Working through a nanobody interface on a PqqD family protein

The target is a PqqD family protein from Lysobacter daejeonensis, possibly one domain of it. The binder is a nanobody, numbered sequentially along the chain shown.

Target sequence: MASNAHLSPDVRMQVTGTESVLLDLRSERYFGLNAVGTRVWQLLTANPSLQAAHQAVLQEYEVGADQLAQDMLTLVAQLAEAGLLTLDA

Starting nanobody: QVQLVESGGGLVQAGGSLRLACIASGRTSSINAMAWFRQAPGKEREFVAAIFRSGGNAYYGESVKGRFTISRDNAKNTVYLQMNRLKPEDTAVYFCAASTGGVIDISPSPSYDFWGQGTQVTVSS

A model of the two together, with the target as the first chain:
């Protein structure tokens, strides 16, 4: 798992229930996040550590640690491909 | 591996309705989002609607908002697209897509992991 994810400063989030919509002000494109993705984004706003976000979500959701790690890697890869965050090596 | 099969397409008069279904099979527990896209001849693929497996919110393209409704039946691994008040400009091949990630990407770029073969919808004037 990459150690840090750095959120783009040009992305705005609007939360609706447990889900959210991200607006990228540079591209003017919208993206939907599910509940876990919304929570991960919020955690990364305060702390870029993916390990810390993983631990926080484990405490909040009933999910296996390995499955969550895989889901988080998929999530951050999708967000990075869309230009919404960057990953450290 | 996941396979997606669309059904319910056909010919319909303007103002009419159709209901599309997309049935997922295989390792469907890994699917986190399902979506509908459409493509008319000579045009780019267009986002139609999407829904998360676990969420209650649905997401729609501007051209279909208020006319189309996406829904899901998790027990059957199926998503539906109810298309009302159809217009000739809704004529397209409709594709089902699925993602293992927690992001709904409405761009024309293919960010979804799995795609169906498509079902034709033709709306006559």
């Amino acid at each position: 798992m990459a150690s840090n994810a750095h959120l783009s400063p040009d992305v705005r989030m609007q939360v609706t229930g447990t889900e959210s919509v991200l607006l990228d002000l540079r591209s003017e494109r919208y993206f939907g996040l599910n509940a876990v993705g919304t929570r991960v984004w919020q955690l990364l706003t305060a702390n870029p550590s993916l390990q810390a976000a993983h631990q926080a979500v484990l405490q909040e959701y009933e999910v296996g640690a390995d499955q969550l790690a895989q889901d988080m890697l998929t999530l951050v890869a999708q967000l990075a491909e869309a230009g919404l965050l960057t990953l450290d090596a | 591996q996941v396979q997606l099969v669309e059904s319910g397409g056909g010919l319909v008069q303007a103002g009419g309705s159709l209901r599309l279904a997309c049935i997922a099979s295989g390792r469907t527990s890994s699917i986190n989002a399902m979506a509908w896209f459409r493509q008319a001849p000579g045009k780019e693929r267009e986002f139609v609607a999407a829904i998360f497996r676990s969420g209650g919110n649905a997401y729609y393209g501007e051209s279909v908002k208020g006319r189309f409704t996406i829904s899901r039946d998790n027990a059957k691994n199926t998503v539906y697209l109810q298309m009302n008040r159809l217009k000739p400009e809704d004529t397209a091949v409709y594709f089902c897509a699925a993602s293992t990630g927690g992001v709904i990407d409405i761009s024309p770029s293919p960010s979804y992991d799995f795609w169906g073969q498509g079902t034709q919808v033709t709306v006559s004037s």

The starting nanobody lies against target strands around Glu19 and Arg29 to Leu33, and against a helix that carries Gln78 and Leu79. From CDR2, its Phe52 rests on target Glu19, Gly32, Leu33 and Asn34, while Asn57 and Tyr59 hydrogen-bond to Glu19. From CDR3, Gly102 and Ile104 pair backbone to backbone with target Asn34 and Gly32, Val103 sits among Phe31, Leu33, Gln78 and Leu79, Asp105 forms a salt bridge with Arg29, and Ile106 lies on Tyr30. All structures and rankings here are computed; no laboratory measurement of binding supports them. Each round edits the incumbent, the best design so far.

Round 1. Q: Ala58Thr/Ile104Val/Ile106Leu changes one CDR2 residue and two CDR3 residues. How does the trio compare with the starting design?

A: It is predicted to rank lower, so the incumbent stays. Residue 58 has no steady target contact before or after. Val104 keeps the backbone pairing with target Gly32, and Leu106 still rests on Tyr30. The contacts do not explain the drop, and the three edits cannot be separated.

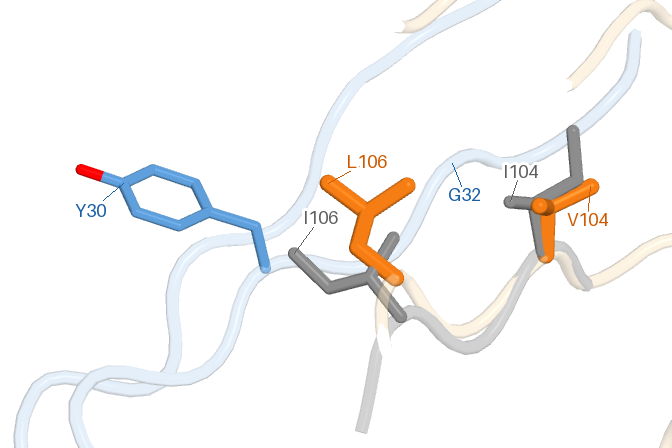
In this close-up of Ile104Val and Ile106Leu, the old side chains are gray, the new ones orange, and target residues Tyr30 and Gly32 blue. Throughout, dashed lines are the polar contacts of just the one model drawn; the text follows the consensus of the predictions, so the two can differ.

Round 2. Q: Asn32His/Asp105Glu/Ile106Phe touches CDR1 once and CDR3 twice. Does this set help or hurt?

A: It is expected to help, and by a large margin; all three edits carry forward. His32 gains a hydrogen bond to target Asp71, where Asn32 had no steady contact. Glu105 keeps the negative charge and the salt bridge with Arg29, and Phe106 still covers Tyr30. The larger aromatic surface at 106 may contribute, but the edits came together and none can be credited alone.

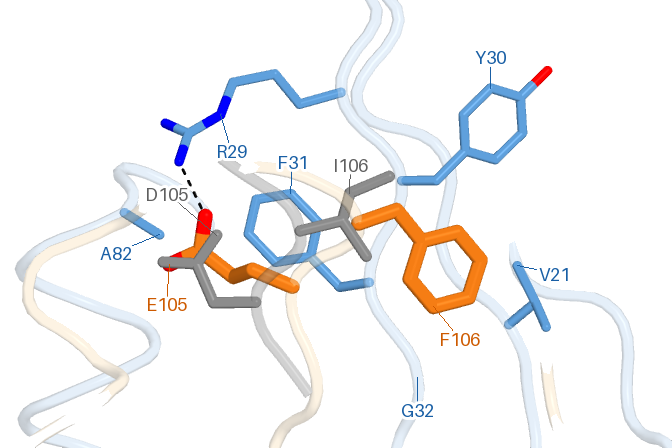
Close-up of Asp105Glu and Ile106Phe with target residues Val21, Arg29, Tyr30, Phe31, Gly32 and Ala82.

Round 3. Q: Phe52Thr/Ser54Asn/Ile104Gln puts polar side chains at two CDR2 positions and one CDR3 position. What follows?

A: The set is predicted to be severely damaging and is dropped. In the incumbent, Phe52 covers target Glu19, Gly32, Leu33 and Asn34, Ser54 only grazes Glu19, and Ile104 pairs with Gly32. The variant has no reliable modelled placement, so its new contacts cannot be read. Loss of nonpolar surface at 52 and 104 is a plausible cause, though the edits are not separated.

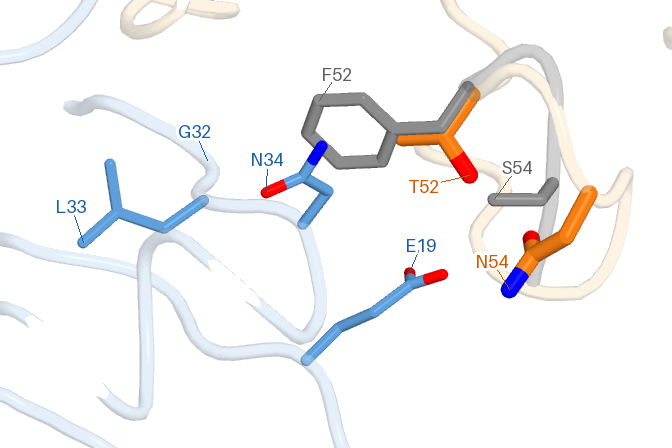
Close-up of Phe52Thr and Ser54Asn, laid onto the earlier design's pose, with target residues Glu19, Gly32, Leu33 and Asn34.

Round 4. Q: Phe52Ser/Glu105Met/Ser111Ile alters one CDR2 residue and two in CDR3. Where does it rank?

A: Far lower, by prediction, and the incumbent is unchanged. Before the edits, Phe52 has its broad contact, Glu105 its salt bridge with target Arg29, and Ser111 a backbone hydrogen bond to Gln78. Again the variant's pose is too uncertain to interpret. Methionine carries no charge to offer Arg29, which may be part of the cost, but the blame is shared among three edits.

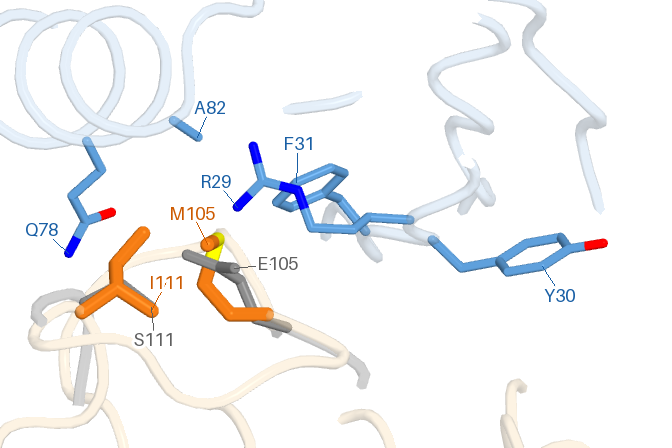
Close-up of Glu105Met and Ser111Ile with target residues Arg29, Tyr30, Phe31, Gln78 and Ala82.

Round 5. Q: Gly56Arg places a long, positively charged side chain in CDR2. Is it felt?

A: Hardly: the edit is predicted to be tolerated, with no real change in rank, and it is not carried forward. Gly56 has only a marginal contact with target Glu19, and so does Arg56. The opposite charges might have suggested a salt bridge, but none is modelled.

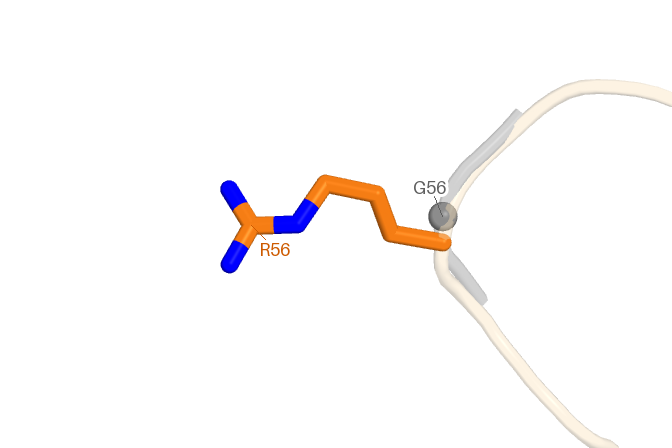
Close-up of Gly56Arg, with no target residue close enough to be drawn.

Round 6. Q: Phe106Gln swaps an aromatic CDR3 side chain for a polar one. What does that do?

A: It too is predicted to be tolerated, ranking about level; the incumbent keeps Phe106. Contact with target Tyr30 shrinks to a slight touch, while the binder's Tyr59 gains contact with Gly32. That gain may offset the loss, which would suggest that an aromatic is not strictly required here in this background.

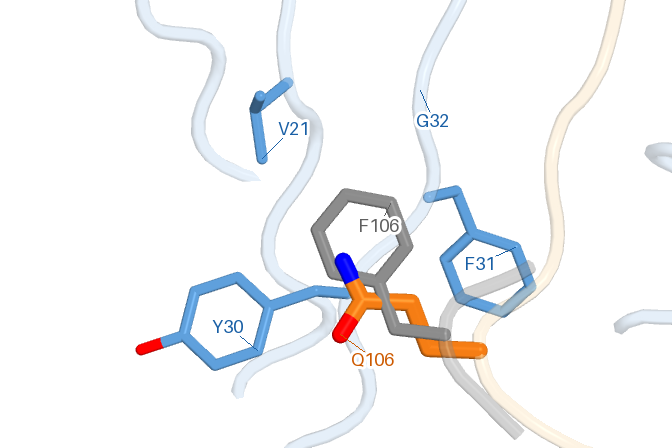
Close-up of Phe106Gln with target residues Val21, Tyr30, Phe31 and Gly32.

Round 7. Q: Gly102Thr/Ser109Thr/Ser111Tyr makes three CDR3 side chains larger. Is the loop expected to cope?

A: No, the set ranks far lower in the predictions and is discarded. Gly102 loses its backbone pairing with target Asn34, leaving Thr102 with only light contacts. Residue 109 has no steady contact either way. Tyr111 gives up Ser111's backbone bond to Gln78 and lies on Arg29 instead. Added bulk may disturb the loop, but no single edit can be held responsible.

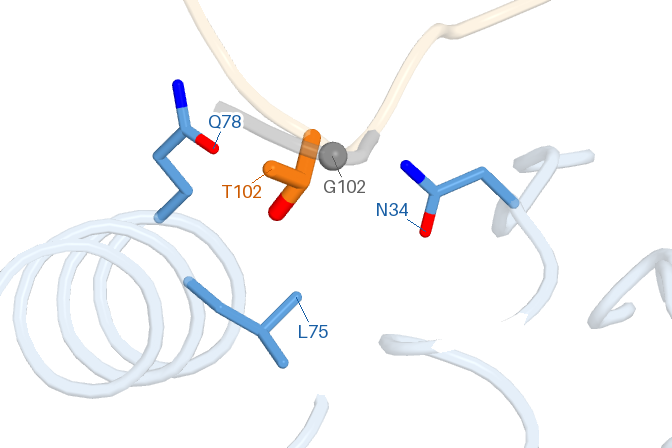
Close-up of Gly102Thr with target residues Asn34, Leu75 and Gln78.

Round 8. Q: Phe52Tyr/Phe106Leu/Ser111Val keeps an aromatic in CDR2 and changes two CDR3 residues. Better or worse?

A: Worse: the combination is expected to hurt, and the incumbent stands. Tyr52 gains hydrogen bonds to the backbone of target Gly32 and Leu33, and Val111 keeps Ser111's contacts with Gln78. Against that, Leu106 has only slight contact with Tyr30, and binder Asn57 loses its bond to the Thr16 backbone. Extra hydrogen bonds evidently do not guarantee a better rank, and the edits remain entangled.

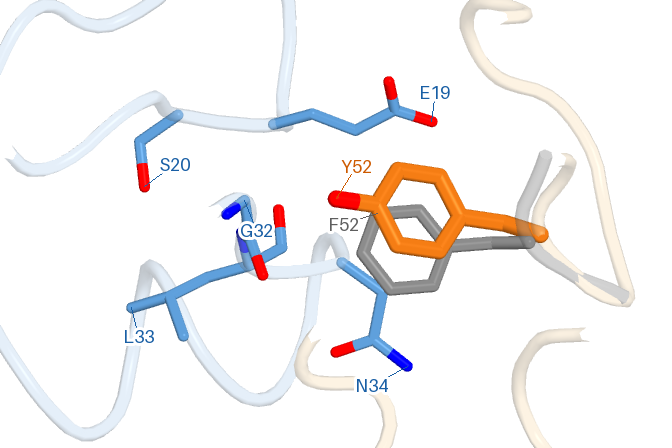
Close-up of Phe52Tyr with target residues Glu19, Ser20, Gly32, Leu33 and Asn34.

Round 9. Q: Phe52Trp, made alone, puts a larger aromatic in CDR2. Does the added size pay?

A: It does not; the edit is predicted to be damaging and is not kept. Trp52 still covers target Gly32, Leu33 and Asn34 but loses Glu19. Elsewhere, His32 loses its bond to Asp71, Gly102 its pairing with Asn34, and Asn57 its bond to the Thr16 backbone. The likely reading is that tryptophan is too large to fit without disturbing its neighbors.

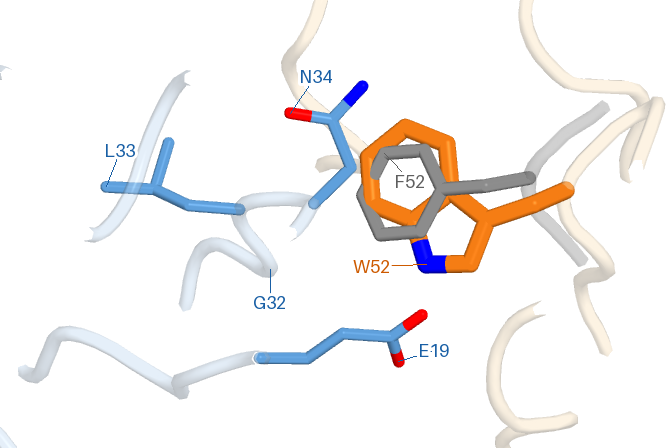
Close-up of Phe52Trp with target residues Glu19, Gly32, Leu33 and Asn34.

Round 10. Q: Ile104Gly removes a CDR3 side chain and nothing else. How much does it matter?

A: A great deal: the variant is predicted to rank far lower, and Ile104 stays. Gly104 retains the backbone pairing with target Gly32, so that bond alone is not enough. The bond from His32 to Asp71 and the contact of Ser111 with Gln78 both disappear. Loss of the nonpolar side chain is the probable cause.

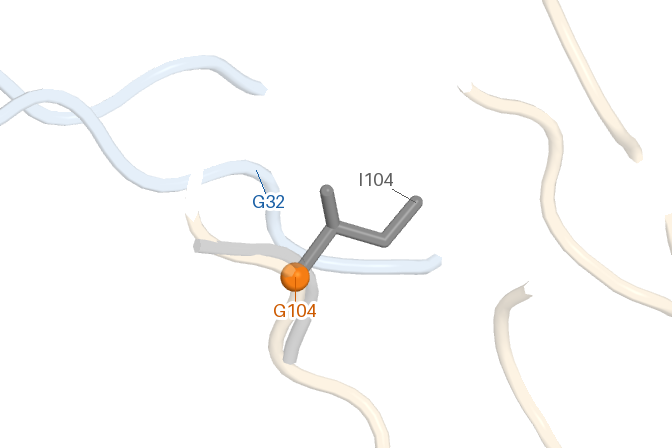
Close-up of Ile104Gly with target residue Gly32.

Round 11. Q: Ile104Val trims the same CDR3 side chain slightly. Does it rank higher or lower?

A: Higher; the edit is predicted to be advantageous, and Val104 joins the incumbent. The backbone pairing with target Gly32 remains, and the side chain now rests on Gly32 as well. Val103 gains contact with Leu75 and Gln78, and Phe106 with Gly32. A slightly smaller nonpolar residue probably lets the loop sit closer. The same edit was in round 1's losing trio, a reminder that a group's result does not judge its members.

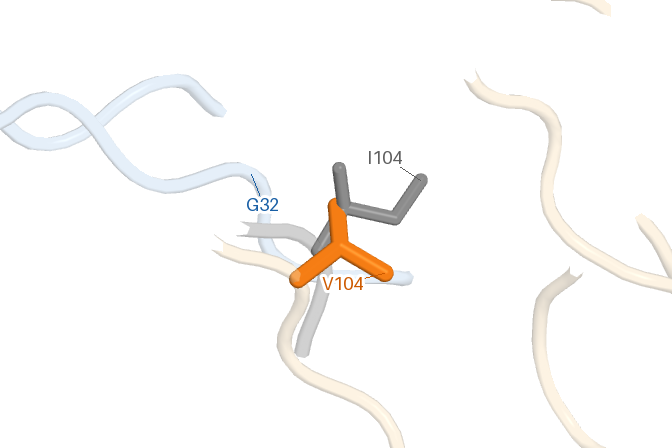
Close-up of Ile104Val with target residue Gly32.

Round 12. Q: Pro110Gly replaces a rigid CDR3 residue with a flexible one. What is the effect?

A: The edit is expected to hurt, so Pro110 remains. Proline makes only a faint contact with target Glu81, and glycine makes none. So small a loss hardly explains the result; greater loop flexibility is a possible reason.

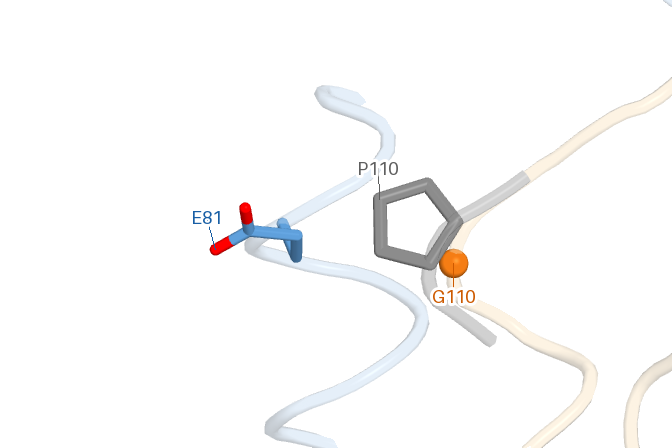
Close-up of Pro110Gly with target residue Glu81.

Round 13. Q: Phe106Leu, alone this time, exchanges an aromatic CDR3 side chain for a smaller nonpolar one. Is it tolerated?

A: Far from it: the edit is predicted to be strongly damaging and is rejected. Leu106 keeps the backbone pairing with target Tyr30 and touches Val21, Tyr30 and Phe31, but loses Gly32. The backbone bond from Ser111 to Gln78 also goes. These losses fit a lower rank, yet they do not show why leucine fares so badly when glutamine was tolerated before Val104 arrived.

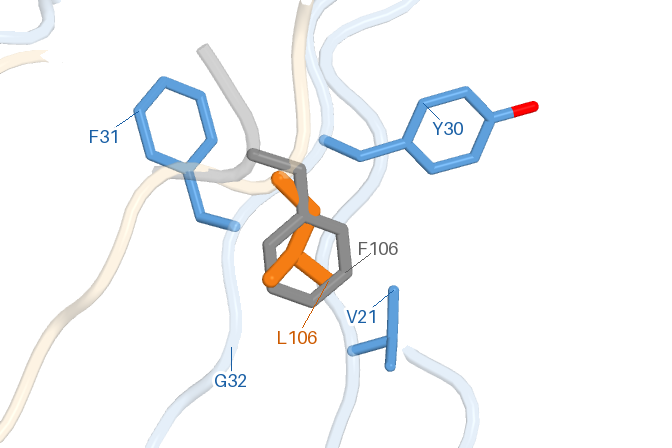
Close-up of Phe106Leu with target residues Val21, Tyr30, Phe31 and Gly32.

Round 14. Q: Asn57Tyr brings a bulky aromatic into CDR2. Can it replace asparagine?

A: Not according to the predictions, which rank it far lower; Asn57 stays. Asparagine hydrogen-bonds to target Glu19 and to the Thr16 backbone. Tyr57 touches both residues but makes neither bond, and Phe52 loses its contact with Glu19. The likely cost is a compact polar group traded for bulk.

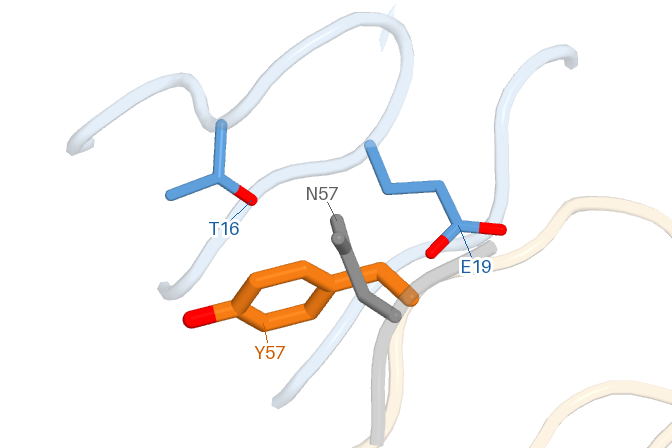
Close-up of Asn57Tyr with target residues Thr16 and Glu19.

Round 15. Q: Ser99Arg turns a small CDR3 residue into a long, charged one. Help or harm?

A: Harm is predicted, and the incumbent keeps Ser99. Serine's hydrogen bond to target Gln78 gives way to mere contact from Arg99, and Ser111 loses its backbone bond to the same residue. Arginine's size and charge probably suit this spot poorly.

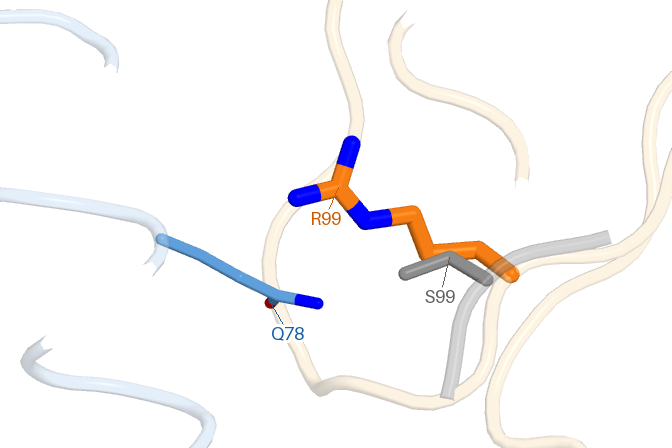
Close-up of Ser99Arg with target residue Gln78.

Round 16. Q: Val103Leu enlarges a nonpolar CDR3 side chain. Where does it land?

A: It ranks higher by prediction, and Leu103 is carried forward. Contact with target Phe31, Leu33, Gln78 and Leu79 is kept, Leu84 is added and Leu75 is lost. The backbones of Leu103 and Gly102 now hydrogen-bond to Gln78, while that of Ser111 no longer does. The longer nonpolar side chain likely suits this greasy patch better.

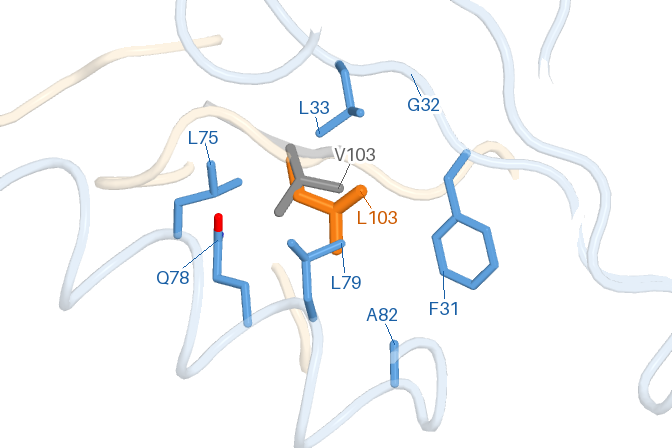
Close-up of Val103Leu with target residues Phe31, Gly32, Leu33, Leu75, Gln78, Leu79 and Ala82.

Round 17. Q: Phe106Leu is made again, now beside Leu103. Does the new neighbor change the answer?

A: Not in direction: the edit is still expected to hurt, though less severely than in round 13. Phe106 remains. Leu106 keeps the backbone pairing with target Tyr30 and its contacts with Val21, Tyr30 and Phe31, but again loses Gly32. The smaller, non-aromatic side chain probably covers the strand less well.

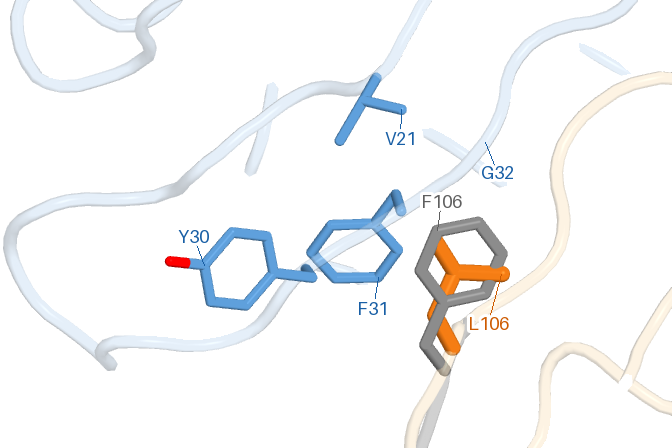
Close-up of Phe106Leu with target residues Val21, Tyr30, Phe31 and Gly32.

The overall best is the incumbent from round 16, which differs from the start by Asn32His/Val103Leu/Ile104Val/Asp105Glu/Ile106Phe and is predicted to rank far higher.

Final nanobody: QVQLVESGGGLVQAGGSLRLACIASGRTSSIHAMAWFRQAPGKEREFVAAIFRSGGNAYYGESVKGRFTISRDNAKNTVYLQMNRLKPEDTAVYFCAASTGGLVEFSPSPSYDFWGQGTQVTVSS

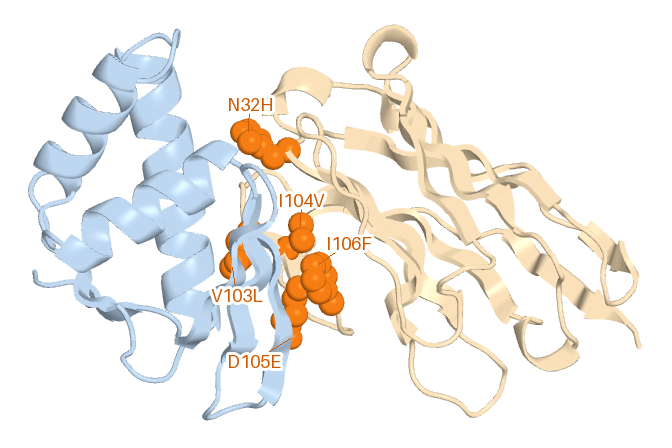
The whole final complex, with the target pale blue, the binder pale orange, and the side chains that differ from the start as orange spheres.

What does this target want from a binder? The predictions favor a nonpolar CDR3 core: leucine at 103 for target Phe31, Leu33, Leu79 and Leu84, and valine at 104 beside Gly32. Position 104 needs a side chain as well as its backbone pairing, since glycine there is strongly disfavored. At 106, phenylalanine outranks leucine, while glutamine was level in an earlier background.

In CDR2, phenylalanine at 52 is favored over tryptophan; serine, threonine and tyrosine also appeared only in losing sets, so their own effects are unproven. Asparagine at 57 is favored for its hydrogen bonds to Glu19 and Thr16, and a bulky aromatic is best avoided there. Small, polar serine at 99 suits Gln78 better than arginine does, and proline at 110 is preferred to glycine.

Some lessons stay tentative because the edits came in groups. A negative charge at 105 makes sense opposite Arg29, histidine at 32 may help through Asp71, and glycine at 102 and serine at 111 look safer left alone. Position 56 seems indifferent, at least to arginine.